Q: The target is an RNA polymerase sigma-70 domain-containing protein from Gammaproteobacteria.

Target sequence: MEWLGELNPKQREVLARRFGLLGYEPSTLEDVGAEIGLTRERVRQIQVEALRRLREILSQQGLSLESLFNKLQ

Starting antibody Fv, with heavy (HC) and light (LC) chains each numbered sequentially: VH: QVQLVQSGAEVKKPGASVKVSCKAFGYTFTDFSIHWVRQAPGQGLEWVGWINTGRGKTNYAQKFQGRVTMTRDTSISTAYMELSRLRSDDTAVYYCARGIETHDGLPIWGQGTMVTVSS VL: DIQMTQSPSSVSASVGDRVTIACRASESIGDYLNWYQQRPGKAPQLLIYAADNLASGVPSRFSGSGSGTDFTLTINSLQPEDFATYYCQQYLLYPYTFGGGTKLEIK

Backbone model:
């Protein structure tokens, strides 16, 4: 999970809550928004941006988001 | 027109409580959180907290934790902020504000409510 | 808490001048910065979001720049309606925090 440290705190919290990382339970976009004071659409935008950033970080290390998400399932 | 209309000015004594209302017009009230920001006379802006109007979840700045309560009544599209154990340095204009779907700025503000705390 | 420091605290300028206002964050906030304008006796009004994006209806003479810890609001060719107080605000972490404000006065 060290890749999450490369994200800003808002991006990291959104991904962690969406996908059940860092001790969170998986939550919907709407539920995450309710918890952190953002709209569903804003949470979605942040998630898209955070995933794009993660793809960059992982590709620089020869890794993929697909392998990461398979590991988390 | 999207609009936030706040209750009128209040004068309170130290130790009392105040409850400011913020009525929303022109949009679906439960789609957006309401933020509260205050401004002491001649001073800058200070964020107090927010309430998710759909679910009632709140987040308060730590300095207000234990003294502030934010609530809402979805049937009349109204948010409330109550501040207890008032002291003179709570004298300020209290604003409610709403965001927008596309960014985290606060483009929509109420007109403000002056709360004066004096003996 | 993330502290936001604005400078100068006030500036005197004439209609037509170019003015630059600085804002510094106590730690990196990326581009998670807004600018607000507050005219006397009025509620704040959003000018800039995400460091450099003009809010709806804001004239193009306003611009924002910066990332990380150092940010700038620039007003080109000041107009009479621009004499107000300007606040920066970070929204990366709660509590949201504002700079102390920069009062722009007519010279």
């Amino acid at each position: 999970m060290e890749w999450l440290g490369e994200l800003n705190p808002k991006q990291r919290e959104v991904l962690a809550r969406r996908f059940g990382l860092l001790g969170y339970e998986p939550s919907t976009l709407e539920d995450v928004g309710a918890e952190i004071g953002l709209t569903r659409e804003r949470v979605r935008q942040i998630q898209v941006e955070a995933l794009r950033r993660l793809r960059e970080i992982l590709s620089q290390q020869g890794l993929s988001l697909e392998s990461l998400f398979n590991k988390l399932q | 027109q999207v609009q936030l209309v706040q209750s009128g000015a209040e004068v309170k004594k130290p130790g009392a409580s105040v409850k400011v209302s913020c009525k929303a017009f022109g949009y679906t009230f439960t789609d957006f959180s309401i933020h509260w920001v205050r401004q002491a006379p001649g001073q800058g802006l200070e964020w107090v907290g927010w309430i998710n109007t759909g679910r009632g979840k709140t987040n308060y700045a730590q300095k207000f934790q234990g003294r502030v309560t934010m609530t809402r009544d979805t049937s009349i599209s109204t948010a409330y902020m109550e501040l207890s154990r008032l002291r003179s340095d709570d004298t300020a204009v209290y604003y409610c504000a709403r965001g927008i779907e596309t960014h985290d700025g606060l483009p929509i503000w109420g007109q403000g409510t002056m709360v004066t705390v004096s003996s | 808490d993330i502290q936001m420091t604005q400078s100068p605290s006030s500036v005197s300028a004439s209609v037509g001048d170019r003015v630059t206002i600085a804002c510094r964050a106590s730690e990196s906030i990326g581009d998670y910065l807004n600018w607000y304008q507050q005219r006397p006796g009025k509620a704040p009004q959003l000018l800039i979001y995400a460091a450099d994006n003009l809010a709806s209806g804001v004239p193009s003479r306003f611009s924002g720049s910066g990332s990380g810890t150092d940010f700038t609001l620039t007003i080109n060719s000041l107009q009479p309606e621009d004499f107000a107080t300007y606040y920066c605000q970070q929204y990366l972490l709660y509590p949201y925090t504002f700079g102390g404000g920069t009062k722009l006065e007519i010279k």

A: All structures and outcomes here are computed rather than measured, so real binding may differ.

Q: What does HC N52Y do in CDR-H2?

A: It is predicted to stabilize the complex, and this mutant becomes the baseline. HC Asn52 rests against target Ala34, while the tyrosine covers both Ala34 and Gly37. Such small residues probably leave a shallow surface that suits a flat ring. Two hydrogen bonds also appear elsewhere, from HC Ser33 to the backbone of target Gly37 and from LC Tyr96 to target Lys10.

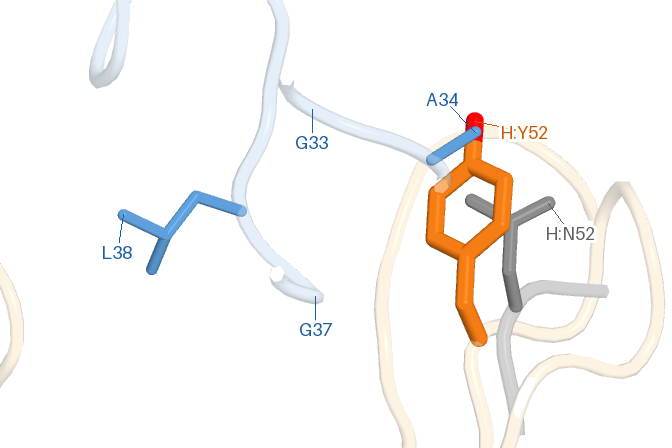
HC N52Y is shown with the old side chain in gray, the new one in orange, and target Gly33, Ala34, Gly37 and Leu38 in blue. The close-ups each come from a single predicted structure, whose polar contacts are dashed; the description keeps to bonds found in a majority of the models.

Q: What about HC I100G, in CDR-H3?

A: Predicted binding is improved, and the substitution is carried forward. HC Ile100 has no consistent contact with the target, and the glycine only grazes target Thr39, so contacts do not explain the gain. Removing a branched side chain may let the loop settle more comfortably.

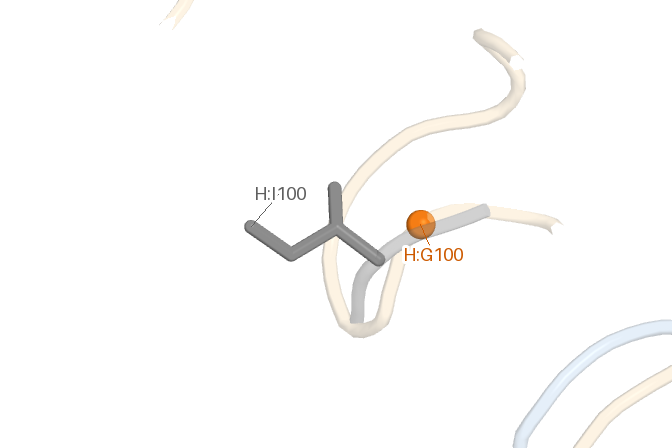
HC I100G is shown with no target residue close enough to be drawn.

Q: How does HC D31R fare in CDR-H1?

A: It underperforms the baseline in silico by a wide margin, so HC Asp31 stays. Aspartate and arginine both just brush target Thr39, which leaves the loss unexplained by direct contacts. The reversed charge or the added bulk could be responsible.

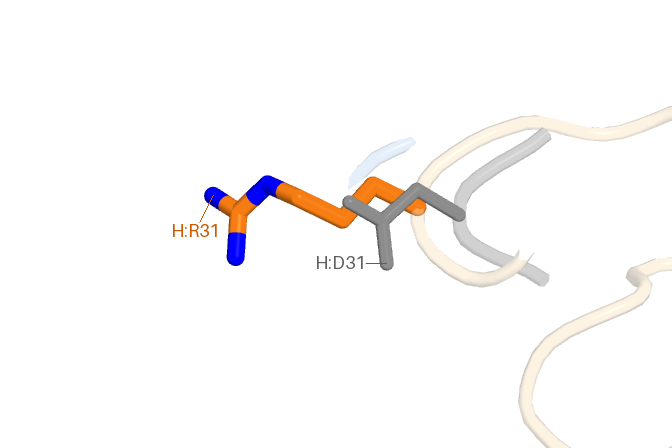
HC D31R is shown in close-up, with no target residue near enough to appear.

Q: And HC R55Y, back in CDR-H2?

A: The modelled interaction gets weaker, and the baseline stands. HC Arg55 lies against target Asp31 and Ala34 and forms a salt bridge with that aspartate. Tyrosine touches the same residues but offers a hydrogen bond in place of the charge pair. LC Tyr94 gains a hydrogen bond to the backbone of target Ile36, apparently too little to compensate. This acidic stretch of helix seems to prefer a positive partner.

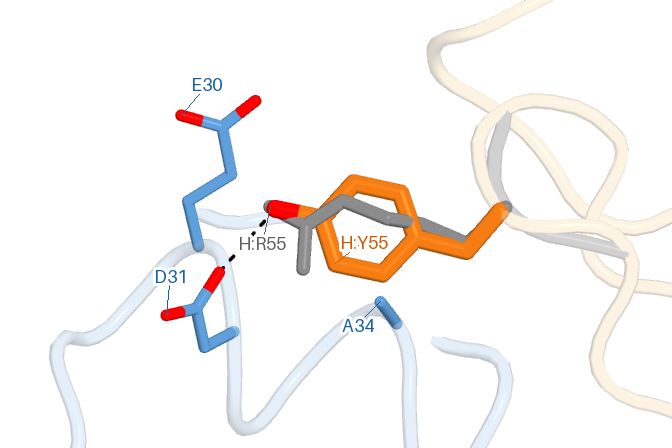
HC R55Y is shown beside target Glu30, Asp31 and Ala34.

Q: What happens with LC L92S, in CDR-L3?

A: It is predicted to be severely damaging and is not kept. LC Leu92 sits against target Asn8 and Pro9. With serine, the antibody cannot be placed reliably on the target, so there are no new contacts to interpret. A small polar side chain is plausibly a poor replacement for leucine against the nonpolar proline ring.

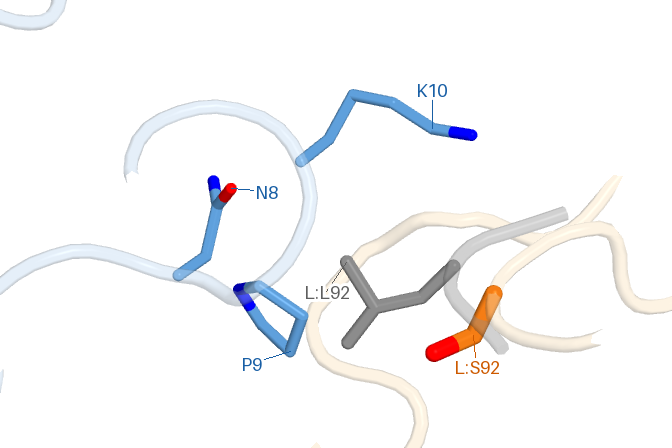
LC L92S is shown with target Asn8, Pro9 and Lys10.

Q: What is the effect of HC D104T, in CDR-H3?

A: Predicted binding is sharply reduced, so the aspartate remains. HC Asp104 forms salt bridges with target Lys10 and Arg42 and also leans on the arginine, linking two basic residues that are far apart in sequence. The threonine mutant yields no trustworthy arrangement of the complex. Its hydroxyl can form hydrogen bonds but presumably cannot stand in for a negative charge.

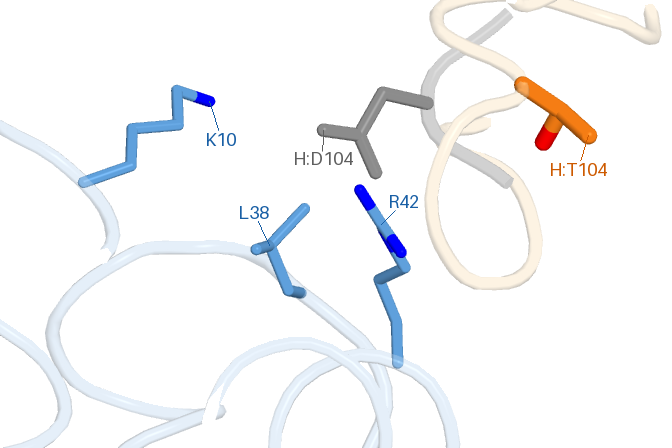
HC D104T is laid onto the baseline's pose, with target Lys10, Leu38 and Arg42.

Q: And HC D104M at the same position?

A: This is predicted to destabilize the complex greatly, and the baseline is unchanged. Again the binding geometry is uncertain. Methionine is long and flexible enough that it might lie along target Arg42, but it cannot make either salt bridge. With both a polar and a hydrophobic replacement faring badly, charge is the likely requirement.

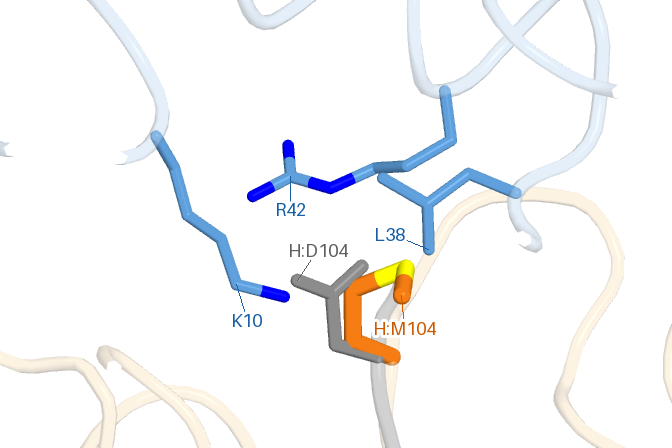
HC D104M is overlaid on the baseline's pose near target Lys10, Leu38 and Arg42.

Q: What does HC S33R do in CDR-H1?

A: The modelled interaction gets much weaker, so serine is retained. HC Ser33 nestles against target Gly37 and hydrogen-bonds to its backbone. Arginine bonds to the backbones of target Gly33, Gly37 and Leu38 and presses on the latter two. Elsewhere, HC Asp104 reaches target Leu38, LC Asp31 forms a salt bridge with target Arg42, and LC Tyr32 meets target Ile46.

However, HC Phe32 and HC Glu101 lose their contacts with target Thr39, and HC Tyr52 leaves target Gly37. The large side chain appears to shift the interface, so added contacts need not mean a better fit.

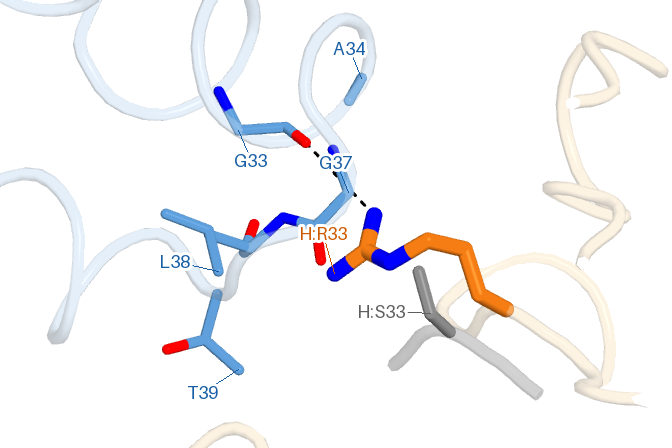
HC S33R is shown among target Gly33, Ala34, Gly37, Leu38 and Thr39.

Q: How does HC W50H, in CDR-H2, compare with the baseline?

A: It underperforms heavily in silico and is set aside. HC Trp50 lies over target Ile36 and Gly37, where a helix gives way to a loop. The histidine mutant has no dependable placement. Its smaller, more polar ring probably cannot cover that surface as tryptophan does.

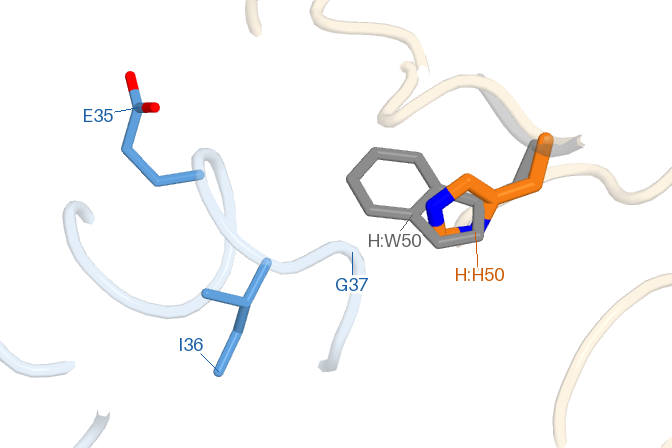
HC W50H is laid onto the baseline's pose, with target Glu35, Ile36 and Gly37.

Q: What about a different ring there, HC W50Y?

A: Predicted binding is again greatly reduced, and tryptophan stays. The tyrosine touches target Glu35 instead of Ile36 and Gly37, and HC Tyr52 also slips off target Gly37. Aromatic character alone seems insufficient, which suggests that the breadth of the double ring matters.

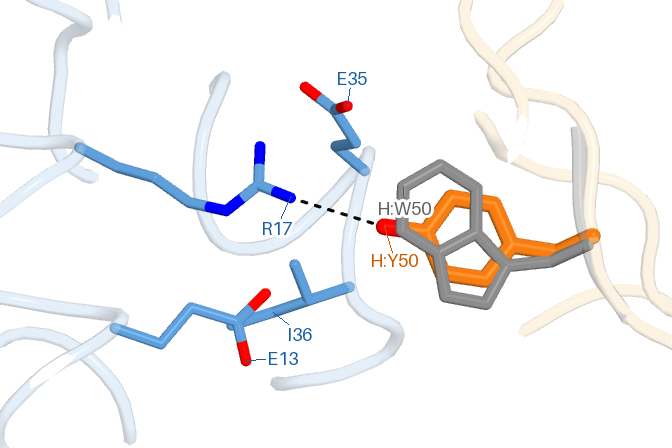
HC W50Y is shown with the baseline laid onto the mutant's pose, alongside target Glu13, Arg17, Glu35 and Ile36.

Q: And an aliphatic side chain, HC W50L?

A: It is predicted to be highly damaging and is dropped. No reliable complex emerges to show whether leucine reaches target Ile36 and Gly37. Leucine is hydrophobic, but like histidine and tyrosine it is smaller than tryptophan, so all three results point to size and shape.

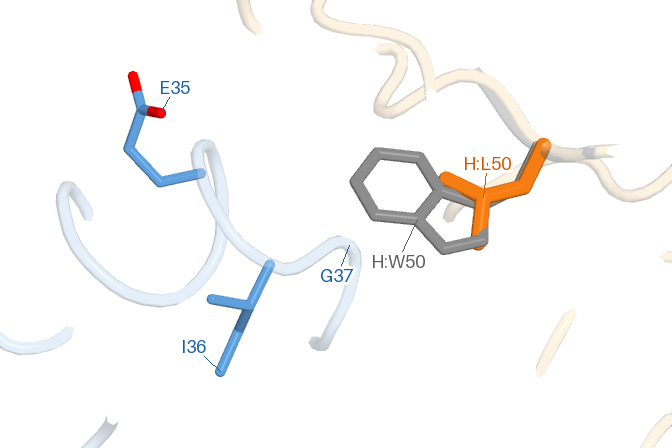
HC W50L is superimposed on the baseline's pose beside target Glu35, Ile36 and Gly37.

Q: What comes of HC T102H, in CDR-H3?

A: It is predicted to destabilize the complex substantially, so the baseline holds. HC Thr102 only skims target Glu41, Arg42 and Gln45, and histidine makes no lasting contact. Losing such faint contacts hardly accounts for so large an effect. The ring may be difficult to accommodate in this loop.

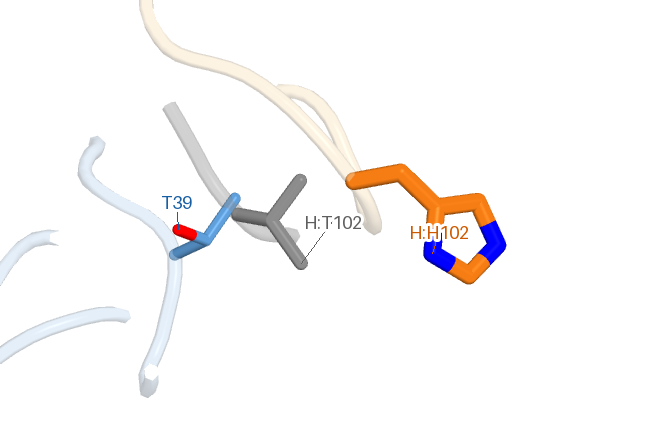
HC T102H is shown near target Thr39, with the baseline laid onto the mutant's pose.

Q: How about HC T102D?

A: It is predicted to be tolerated, with no clear gain, so threonine remains in the baseline. Aspartate skims target Glu41, Arg42 and Gln45 just as threonine does. Both are compact and polar, which fits the idea that size matters more here than any particular bond.

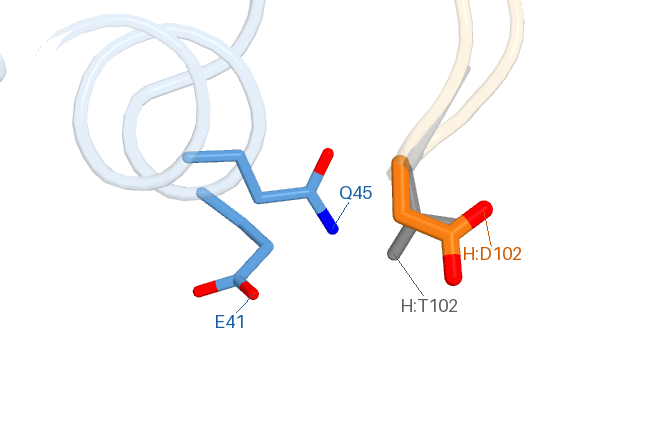
HC T102D is shown next to target Glu41 and Gln45.

Q: What does LC Y91S do in CDR-L3?

A: The modelled interaction gets stronger, and this mutant becomes the baseline. LC Tyr91 has a backbone hydrogen bond to target Lys10, which serine preserves without needing the ring. HC Tyr52 now extends to target Gly33, and LC Tyr94 hydrogen-bonds to the backbone of target Ile36. Meanwhile, LC Tyr96 loses its bond to target Lys10, and HC Asp104 stops leaning on target Arg42 but keeps the salt bridge. The smaller side chain may allow a favorable readjustment.

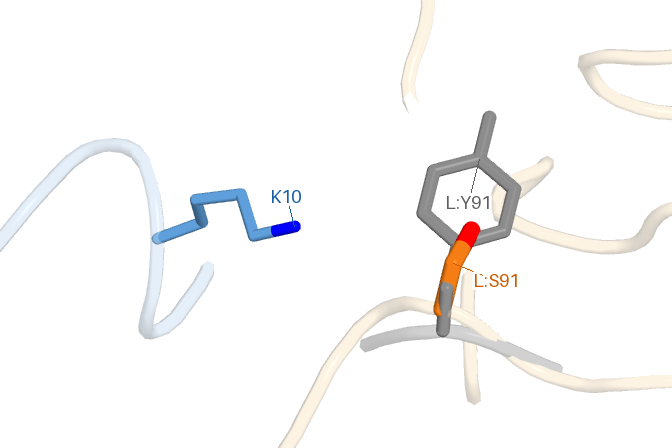
LC Y91S is shown with target Lys10.

Q: And LC Y94L, in the same loop?

A: Predicted binding is essentially unchanged, and the substitution is not adopted. Leucine gives up the hydrogen bond from LC Tyr94 to the backbone of target Ile36 and finds no regular contact of its own. LC Tyr32 also loses touch with target Asn8. Neither interaction appears essential in this setting.

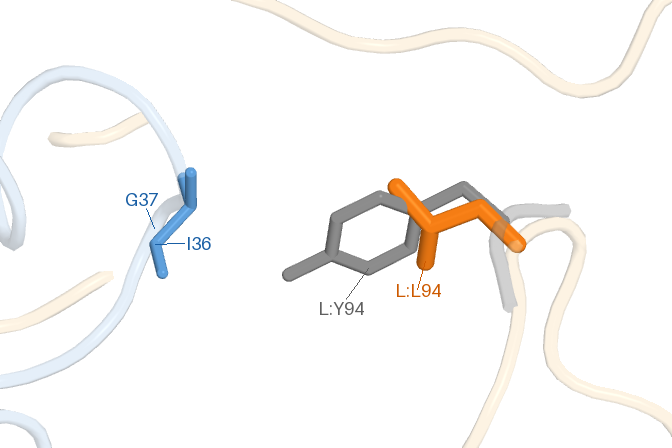
LC Y94L is shown beside target Ile36 and Gly37.

Q: How does LC L92S behave now that its neighbor is LC Ser91?

A: It is predicted to be very damaging here too, so leucine is kept. Where LC Leu92 fits against target Asn8 and Pro9, serine only brushes target Pro9 and Lys10. HC Tyr52 also loses contact with target Gly33. A large loss in both backgrounds supports a need for nonpolar bulk at this position.

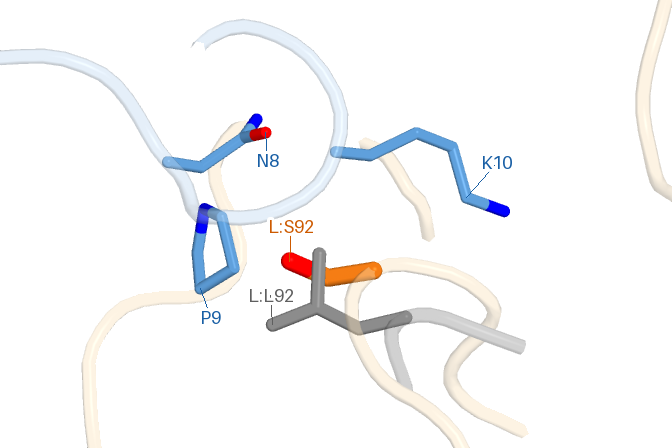
LC L92S is shown in close-up with target Asn8, Pro9 and Lys10.

Q: Which design is best overall?

A: The one combining HC N52Y, HC I100G and LC Y91S. It far outperforms the starting antibody in silico, and its interface is predicted with confidence.

Final sequence: VH: QVQLVQSGAEVKKPGASVKVSCKAFGYTFTDFSIHWVRQAPGQGLEWVGWIYTGRGKTNYAQKFQGRVTMTRDTSISTAYMELSRLRSDDTAVYYCARGGETHDGLPIWGQGTMVTVSS VL: DIQMTQSPSSVSASVGDRVTIACRASESIGDYLNWYQQRPGKAPQLLIYAADNLASGVPSRFSGSGSGTDFTLTINSLQPEDFATYYCQQSLLYPYTFGGGTKLEIK

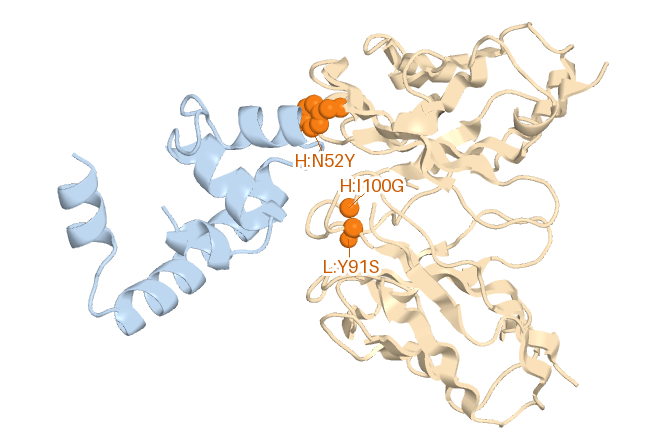
The whole final complex is shown with the target in pale blue, the binder in pale orange, and the side chains that differ from the start as orange spheres.

Q: What does this target want from a binder?

A: The predictions favor broad aromatic rings over target Gly33 to Gly37, supplied by HC Trp50 and HC Tyr52, with a small HC Ser33 bonding to the backbone there. They favor complementary charges: HC Asp104 with target Lys10 and Arg42, and HC Arg55 with target Glu30 and Asp31. They also favor hydrophobic LC Leu92 against target Asn8 and Pro9, and compact residues at HC positions 100 and 102 and LC position 91.

Other modelled contacts are untested by substitution: HC Phe32 and HC Glu101 with target Thr39, HC Lys57 with target Glu35, LC Tyr32 with target Asn8 and Lys10, and LC Leu93 with target Pro9.

The predictions argue against neutralizing HC Asp104 or HC Arg55, shrinking HC Trp50 or LC Leu92, placing arginine at HC position 31 or 33, and placing histidine at HC position 102.